Side-chain replacements in a nanobody against a DUF7668 domain

An arginine, with a second beside it on the same helix, marked the site on this DUF7668 domain-containing protein from Alphaproteobacteria. All structures and binding effects here were computed, and none was measured.

Target: MLTTDVETTIRRIIVAVSMGDYRSAFAEVGQSRCSAEDLSRAISDYGRAFSAPPFDDWDVVAVGNEVGREWSVRAPLWSQSEGGRSDLELRLTVVEVDGATSIELDDILVA

Starting nanobody: EVQLVESGGGLVQAGGSLRLSCVASGITIDDLLLAWYRQPPGNERDWVATIFGDSTYYADSVKGRFTVSRDNAKNTLYLQMNSLEPEDTATYYCWDNDTRIWGQGTLVTVSS

In silico complex, binder last:
């Protein structure tokens, strides 16, 4: 289960990406497999306006490994015109190493 | 107990300006993800603006007209609203993402 601090960070990443502020998104992650161009293209191709922050019974889907040190995370962007959760999502990996947590941005895609 | 209290609403003519305030108590706003929402009469609540760190974000319908800011010394979030339109008529709420609490709201009415 992800900590509250990590969940808040993921929400900041979602907001930044949704609004085209890729610099702020990258500042929140340890590394990214996506460029700003990749993110911009995915958002432009999707063609819907996104909003932030996500409201509440919607949750980030996180699947941990057996030792609880790595989580695969699916984080949908939020589109009010679609009634909330969109089909466009970020794929993230959260890793705990030596008591420190880092977040990797892996992909942006339609689920 | 964490509280958010909005103020500054009122009646204004189209083209006018208002500044809304949201005073926080029980928490310090310095690093929080804070937002303004609005609920037009008879409609769902809509996102307006978000601030976290030094970053600000706006809904397309208010870009260039509204500015969100904070004053850490007064523990207060602001929304400066310029070039108001009748479509901006709504109850405005501030929201804190960490505690997930809402303020009680302040009504803005924009007359033509």
């Amino acid at each position: 289960m992800l900590t509250t601090d990590v969940e808040t960070t993921i929400r900041r990443i979602i907001v930044a990406v949704s609004m085209g502020d890729y610099r702020s998104a990258f500042a929140e992650v340890g590394q990214s497999r996506c460029s700003a161009e990749d993110l911009s293209r995915a958002i432009s191709d999707y063609g819907r306006a996104f909003s932030a922050p996500p409201f509440d019974d919607w949750d980030v889907v996180a699947v941990g490994n057996e030792v609880g040190r790595e989580w695969s995370v699916r984080a949908p962007l939020w589109s009010q015109s679609e009634g909330g959760r969109s089909d466009l999502e970020l794929r993230l990996t959260v890793v705990e190493v030596d008591g420190a947590t880092s977040i990797e941005l892996d992909d942006i895609l339609v689920a | 107990e964490v509280q958010l209290v909005e103020s500054g609403g009122g009646l204004v003519q189209a083209g006018g300006s208002l500044r809304l305030s949201c005073v926080a108590s029980g928490i310090t706003i310095d690093d929080l993800l804070l937002a303004w929402y609005r609920q037009p009469p008879g409609n769902e609540r809509d996102w307006v603006a978000t601030i976290f760190g030094d970053s600000t974000y706006y809904a397309d319908s208010v870009k260039g007209r509204f500015t969100v800011s904070r004053d850490n010394a007064k523990n207060t979030l602001y929304l400066q609203m310029n070039s108001l339109e009748p479509e901006d008529t709504a109850t405005y709420y501030c929201w804190d993402n960490d505690t997930r609490i809402w303020g009680q709201g302040t009504l803005v009415t924009v007359s033509s």

Numbering ran sequentially along each chain, without an antibody scheme. Every replacement was made in the binder and compared with the incumbent, the best design up to then. The starting nanobody could not be placed on the target with confidence.

Trial 1, p.Tyr57Lys/p.Asp98Ile, ranked lower than the start. With neither design reliably docked, no contact could explain the effect of these CDR2 and CDR3 changes.

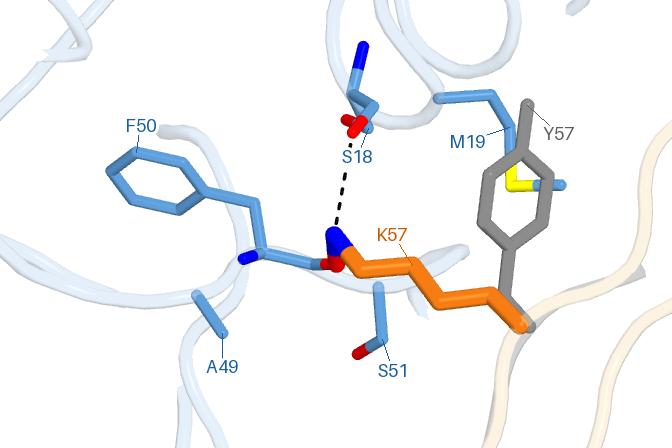
p.Tyr57Lys near target Met19 and Phe50, with the old binder laid onto the new pose, the old side chain gray, the new orange and target residues blue. Each close-up shows one of several predicted models, with close polar atoms joined by dashes; the discussion ignores those that don't recur across predictions.

In trial 2, p.Leu32Asn/p.Leu33Met/p.Phe52Pro gave a predicted gain and became the incumbent. A credible pose emerged, with Met33 of CDR1 against target Arg11, Arg12 and Val15, while Asn32 and CDR2's Pro52 grazed Arg12. Flexible methionine may have suited the arginines' hydrocarbon stems, though no replacement was tested alone.

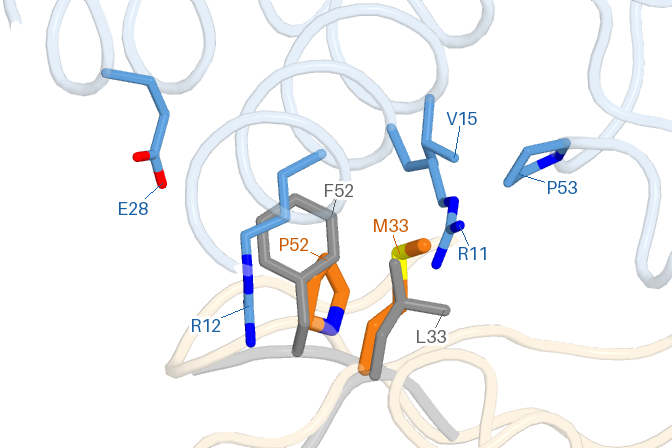
p.Leu33Met/p.Phe52Pro with target Arg11, Arg12 and Val15.

Trial 3, p.Asp30Ser/p.Gly53Asp, was computed to be strongly unfavorable. Asp30 in CDR1 had made no lasting contact and Gly53 in CDR2 had only brushed target Arg12, which did little to explain why the pose became uncertain.

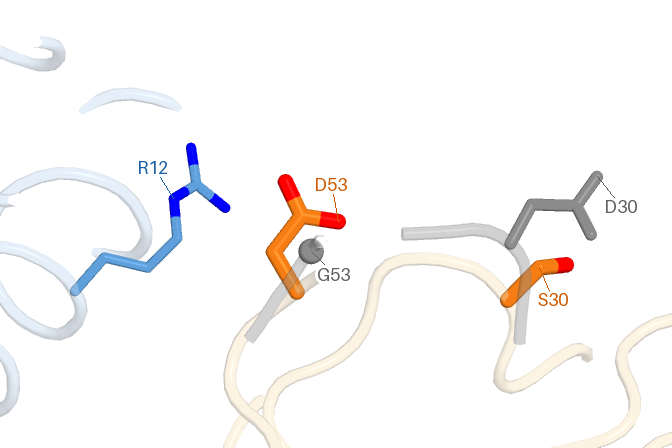
p.Asp30Ser/p.Gly53Asp with target Arg12.

With p.Gly53Asp/p.Asn97Asp, trial 4 was predicted to bind far more tightly and took over as incumbent. In CDR3, Asn97 had skimmed target Arg11, Pro54 and Phe55; Asp97 lay against Arg11 and formed a salt bridge with it. Asp53 had no steady partner, so the charge pair was the likelier cause, though unproven.

Elsewhere, Pro52 gained a backbone hydrogen bond to target Arg12, Ser55 hydrogen-bonded to target Asp21, and Tyr57 settled against target Ala16. Met33 left target Val15, and Tyr37 lost its hydrogen bond to the target's Pro53 backbone.

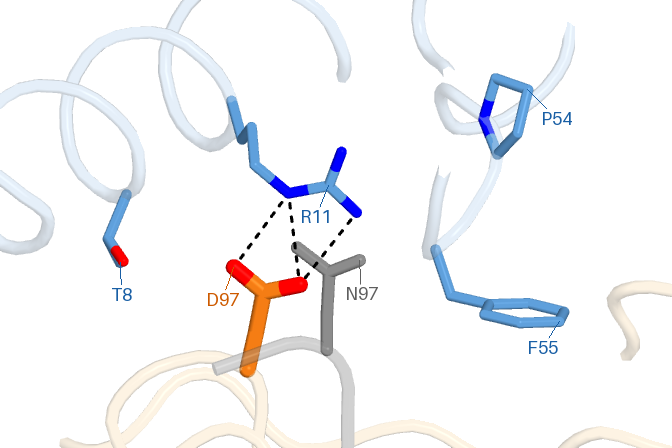
p.Asn97Asp with target Thr8, Arg11, Pro54 and Phe55.

A large predicted loss followed p.Ser55Thr/p.Asp97Val in trial 5, and no dependable pose remained. Valine could not reproduce the salt bridge to target Arg11, and threonine's extra methyl may have disturbed the hydrogen bond to target Asp21.

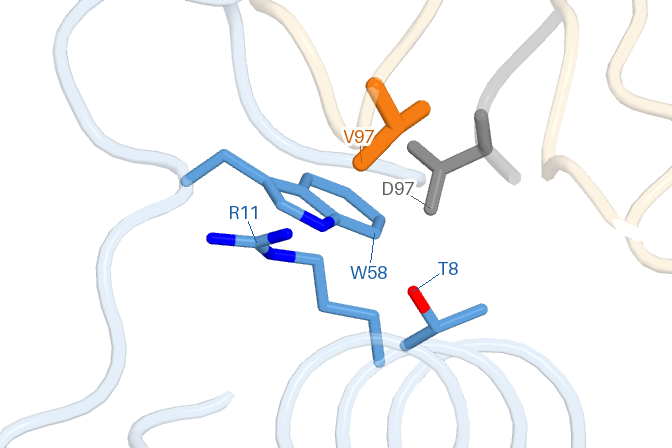
p.Asp97Val with target Thr8, Arg11 and Trp58.

Trial 6, p.Asp31Asn/p.Arg100His, was expected to hurt badly. Position 31 in CDR1 kept its backbone hydrogen bond to target Arg12. Arg100 in CDR3 had hydrogen-bonded to target Thr8, despite the like charge of nearby Arg11, whereas the shorter histidine found no stable contact. Ser55 also lost its bond to target Asp21.

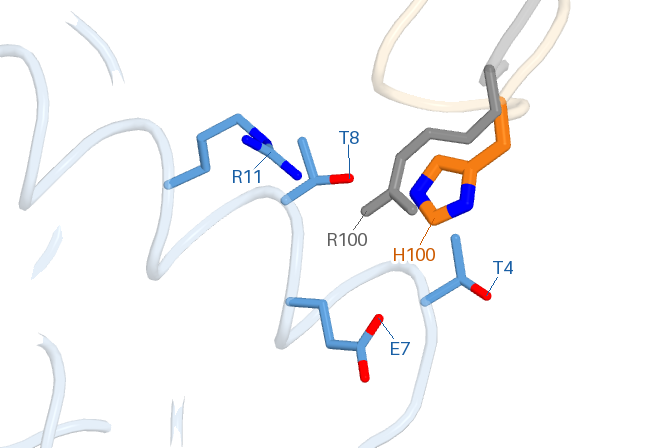
p.Arg100His with target Glu7, Thr8 and Arg11.

In trial 7, p.Ala59Leu ranked lower. Both side chains at this CDR2 position only brushed target Gln80, so the added bulk brought no new packing, and the cause of the loss was unclear.

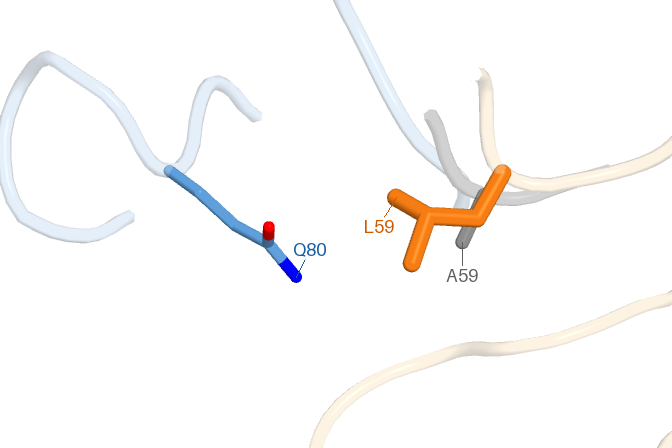
p.Ala59Leu with target Gln80.

Trial 8, p.Thr99Leu, was computed to be favorable and was carried forward. Neither residue made steady contact with the target, so any benefit was presumably indirect, perhaps through the shape of CDR3.

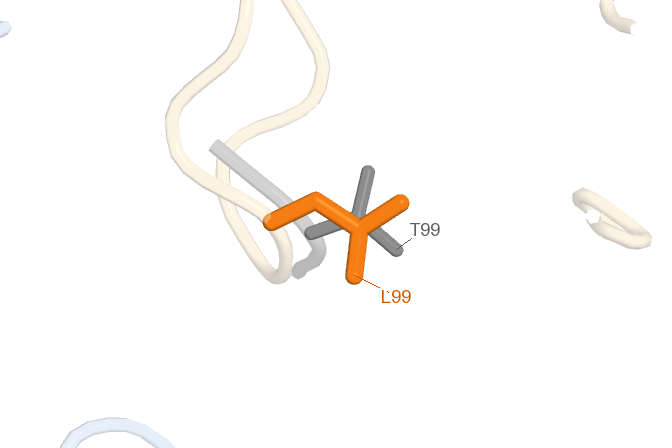
p.Thr99Leu, with no target residue close enough to draw.

For p.Asp31Leu/p.Ala59Asn, trial 9 predicted essentially no change, and the incumbent stayed. Leu31 preserved the backbone hydrogen bond to target Arg12, and Asn59 remained at the fringe of target Gln80. This suggested that the side chain at 31 mattered little, pointing to Arg100 as the costlier loss in trial 6.

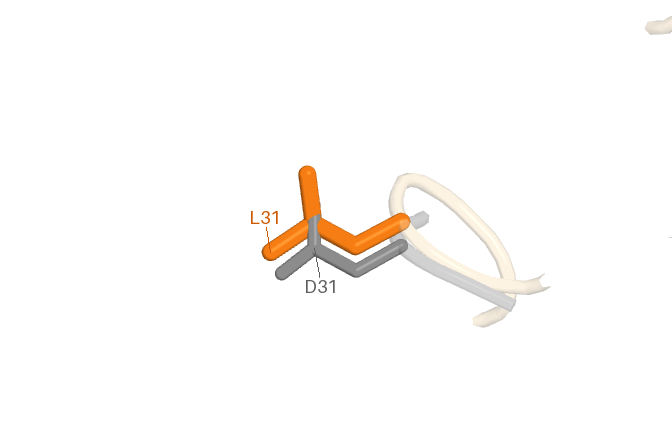
p.Asp31Leu, with no target residue within drawing range.

Trial 10, p.Tyr57Glu/p.Arg100Asn, was predicted to bind much more weakly, and its placement was uncertain. Tyr57 had covered target Val15, Ala16, Met19 and Asp21 and hydrogen-bonded to that aspartate, which glutamate would tend to repel. Asparagine also could not keep the salt bridge that Arg100 by then made with target Glu7.

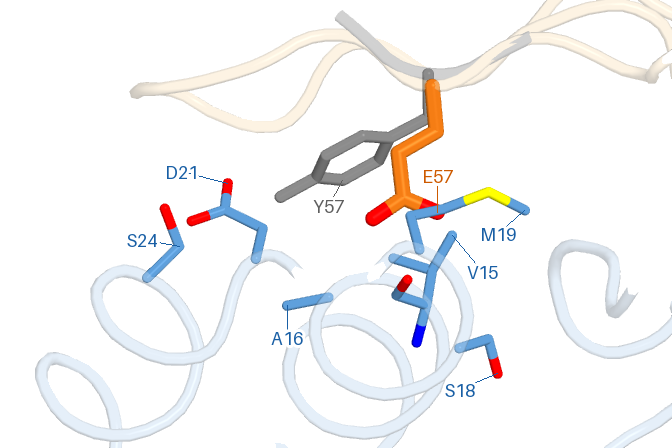
p.Tyr57Glu laid onto the earlier pose, with target Val15, Ala16, Met19 and Asp21.

Restoring two original residues with p.Met33Leu/p.Asp53Gly in trial 11 was computed to be highly unfavorable. Leu33 still lay against target Arg11 and Arg12 and added Thr8, while position 53 still grazed Arg12. However, the hydrogen bonds from Pro52 to target Arg12 and from Ser55 to target Asp21 disappeared, suggesting that one or both outgoing residues had helped seat CDR2.

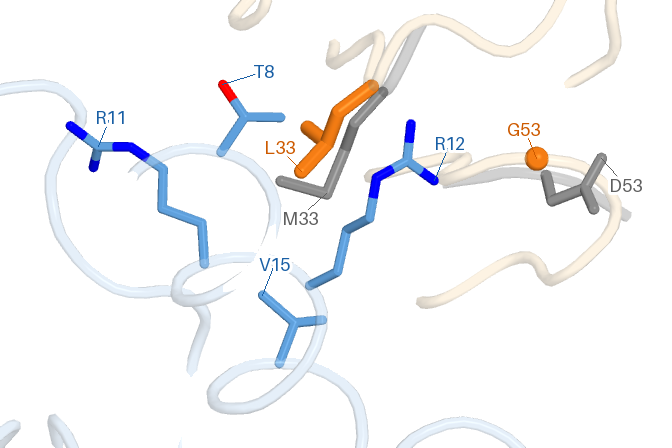
p.Met33Leu/p.Asp53Gly with target Thr8, Arg11, Arg12 and Val15.

Trial 12, p.Tyr57Asp/p.Arg100Ile, ranked far lower and yielded no reliable pose. A short acid replaced the ring that had covered the largely nonpolar patch beside target Asp21, and isoleucine offered no charge to target Glu7. As in trial 10, the two effects could not be separated.

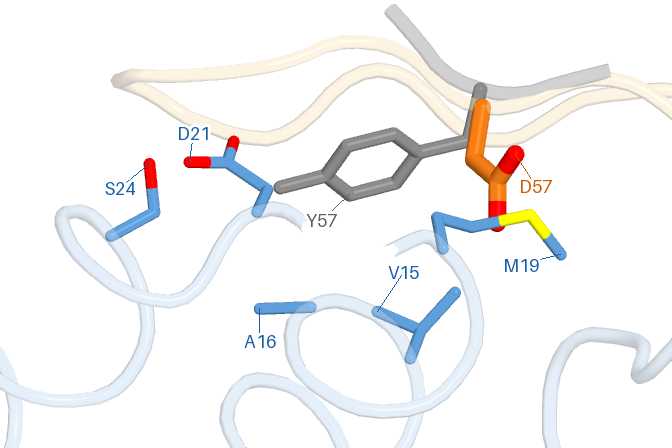
p.Tyr57Asp laid onto the earlier pose, with target Val15, Met19 and Asp21.

In trial 13, p.Asp31Gln/p.Tyr57His/p.Tyr58Glu brought a large predicted loss and left the docking unresolved. Position 31 had bonded through the backbone, and Tyr58 had only skimmed target Met19 and Gln80. Suspicion therefore fell on His57, whose smaller, more polar ring probably could not match tyrosine's coverage and reach.

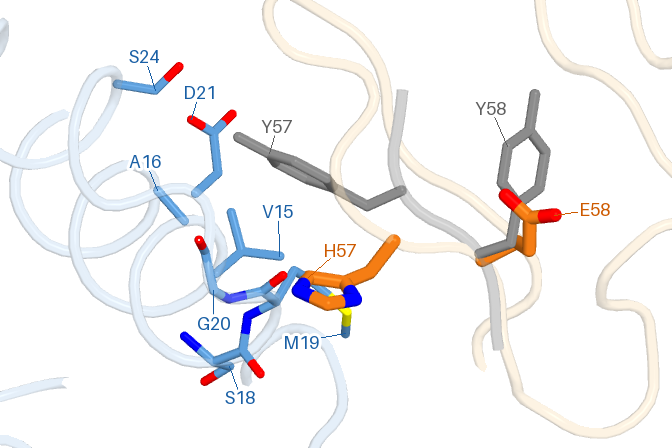
p.Tyr57His/p.Tyr58Glu laid onto the earlier pose, with target Val15, Met19 and Asp21.

Trial 14, p.Asp97Leu/p.Asp98Thr, was expected to hurt greatly. The pose shifted, and Leu97 rested against target Phe55 in place of the salt bridge to Arg11, while position 98 stayed peripheral. Binder Trp95 gained packing and a hydrogen bond at target Pro54, but Tyr37 left target Phe55, and Asp31 and Pro52 lost their backbone bonds to target Arg12. Asp53 also approached the like-charged target Glu28.

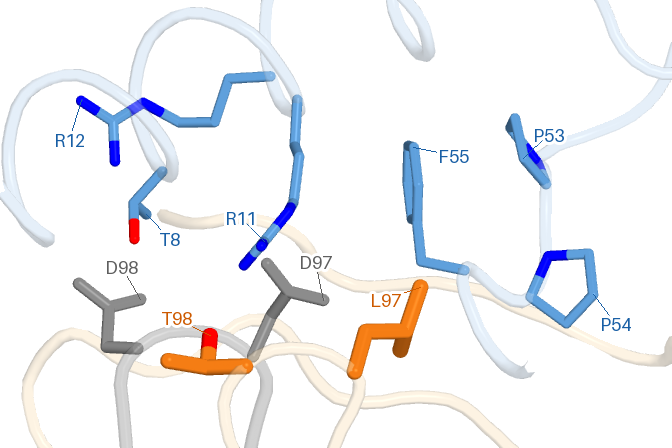
p.Asp97Leu/p.Asp98Thr with target Arg11, Arg12, Pro54 and Phe55.

On its own in trial 15, p.Asp98Asn ranked about level with the incumbent, which was retained. Both residues lightly touched target Thr4, Thr8 and Arg12, and Asp97 added packing and a hydrogen bond to Thr8 without evident benefit. The charge at 98 thus seemed dispensable, implicating position 97 in trial 14.

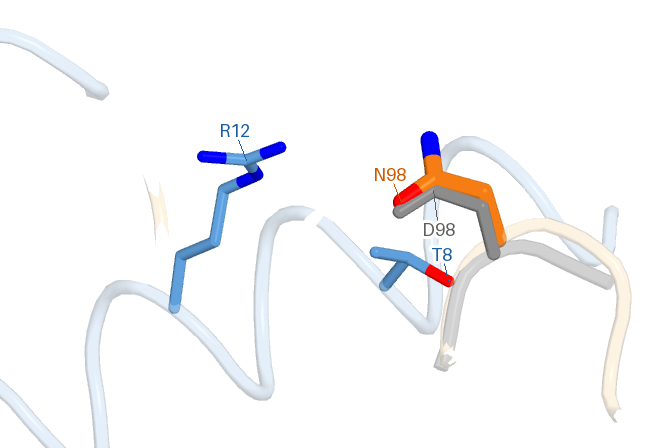
p.Asp98Asn with target Thr8 and Arg12.

Trial 16 reinstated three starting residues, p.Pro52Phe/p.Asp53Gly/p.Asp97Asn, and was predicted to bind far more weakly. Asn97 still lay against target Arg11 but lacked the salt bridge. Phe52 touched target Arg12 and Glu28 without proline's backbone bond, and Gly53 had no steady contact. Met33 traded target Arg11 for Val15, Tyr37 traded target Phe55 for a bond to the Pro53 backbone, and Tyr57 left target Ala16, undoing much of trial 4's rearrangement.

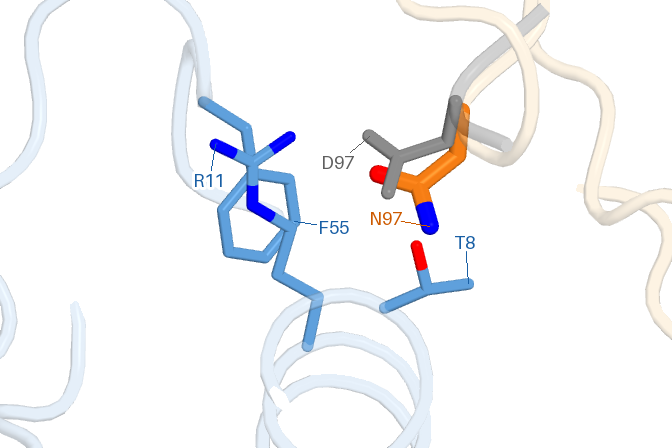
p.Asp97Asn with target Thr8, Arg11 and Phe55.

In trial 17, p.Asn32Tyr/p.Tyr57Ile/p.Asp98His ranked much lower, with no trustworthy pose. Asn32 and Asp98 had been marginal contacts, although bulkier residues there might have crowded target Arg12. Isoleucine at 57 kept nonpolar character but lacked both the flat ring and the hydroxyl for target Asp21.

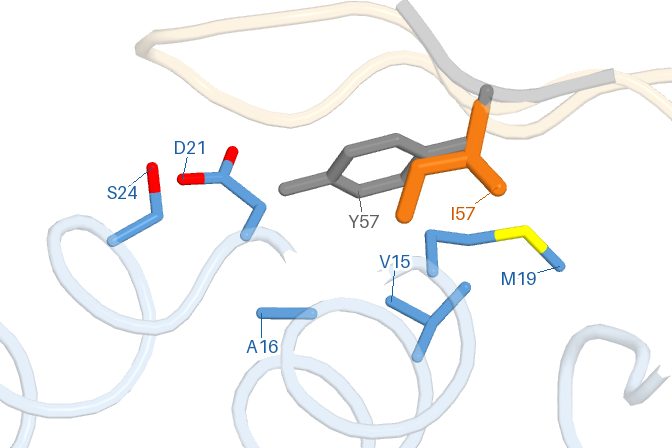
p.Tyr57Ile laid onto the earlier pose, with target Val15, Ala16, Met19 and Asp21.

The best design overall came from trial 8 and carried p.Leu32Asn/p.Leu33Met/p.Phe52Pro/p.Gly53Asp/p.Asn97Asp/p.Thr99Leu. It ranked far higher than the start and had a confident predicted interface.

Final nanobody: EVQLVESGGGLVQAGGSLRLSCVASGITIDDNMLAWYRQPPGNERDWVATIPDDSTYYADSVKGRFTVSRDNAKNTLYLQMNSLEPEDTATYYCWDDDLRIWGQGTLVTVSS

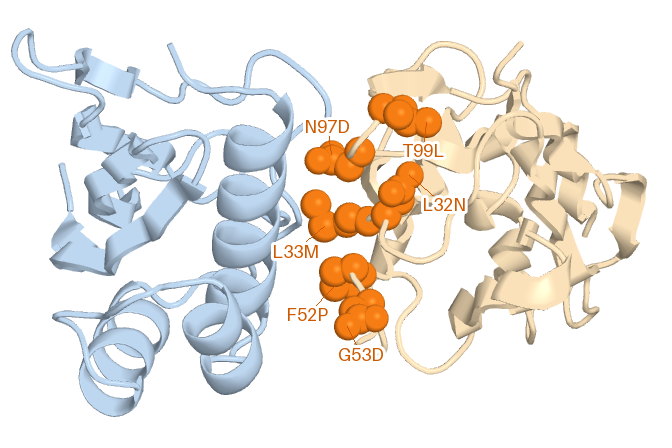
The whole final complex, with the target pale blue, the binder pale orange and side chains differing from the start as orange spheres.

The predictions favored complementary charges along the target's helix: binder Asp97 for Arg11 and binder Arg100 for Glu7. Met33 lay against the target's arginine pair, and positions 31 and 52 made backbone bonds to Arg12, with proline favored at 52. In CDR2, Tyr57 supplied a ring for target Val15, Ala16 and Met19 and a hydrogen bond to Asp21, while the small Ser55 bonded to target Asp21 and Ser24. Asp53 and Leu99 belonged to the favored combination without clear contact roles.

Untested binder residues completed the interface. Aromatic Tyr37, Trp95 and Trp102 gathered around target Phe55, Trp47 lay against target Met19, Ser51 and Ala52, and Asp60 made a backbone bond to target Gln80.

The predictions disfavored leucine at 59 and every variant that gave up Asp97, Tyr57 or Arg100, although those three were only ever replaced alongside other residues. The side chain at 31 and the charge at 98 appeared the most open to change.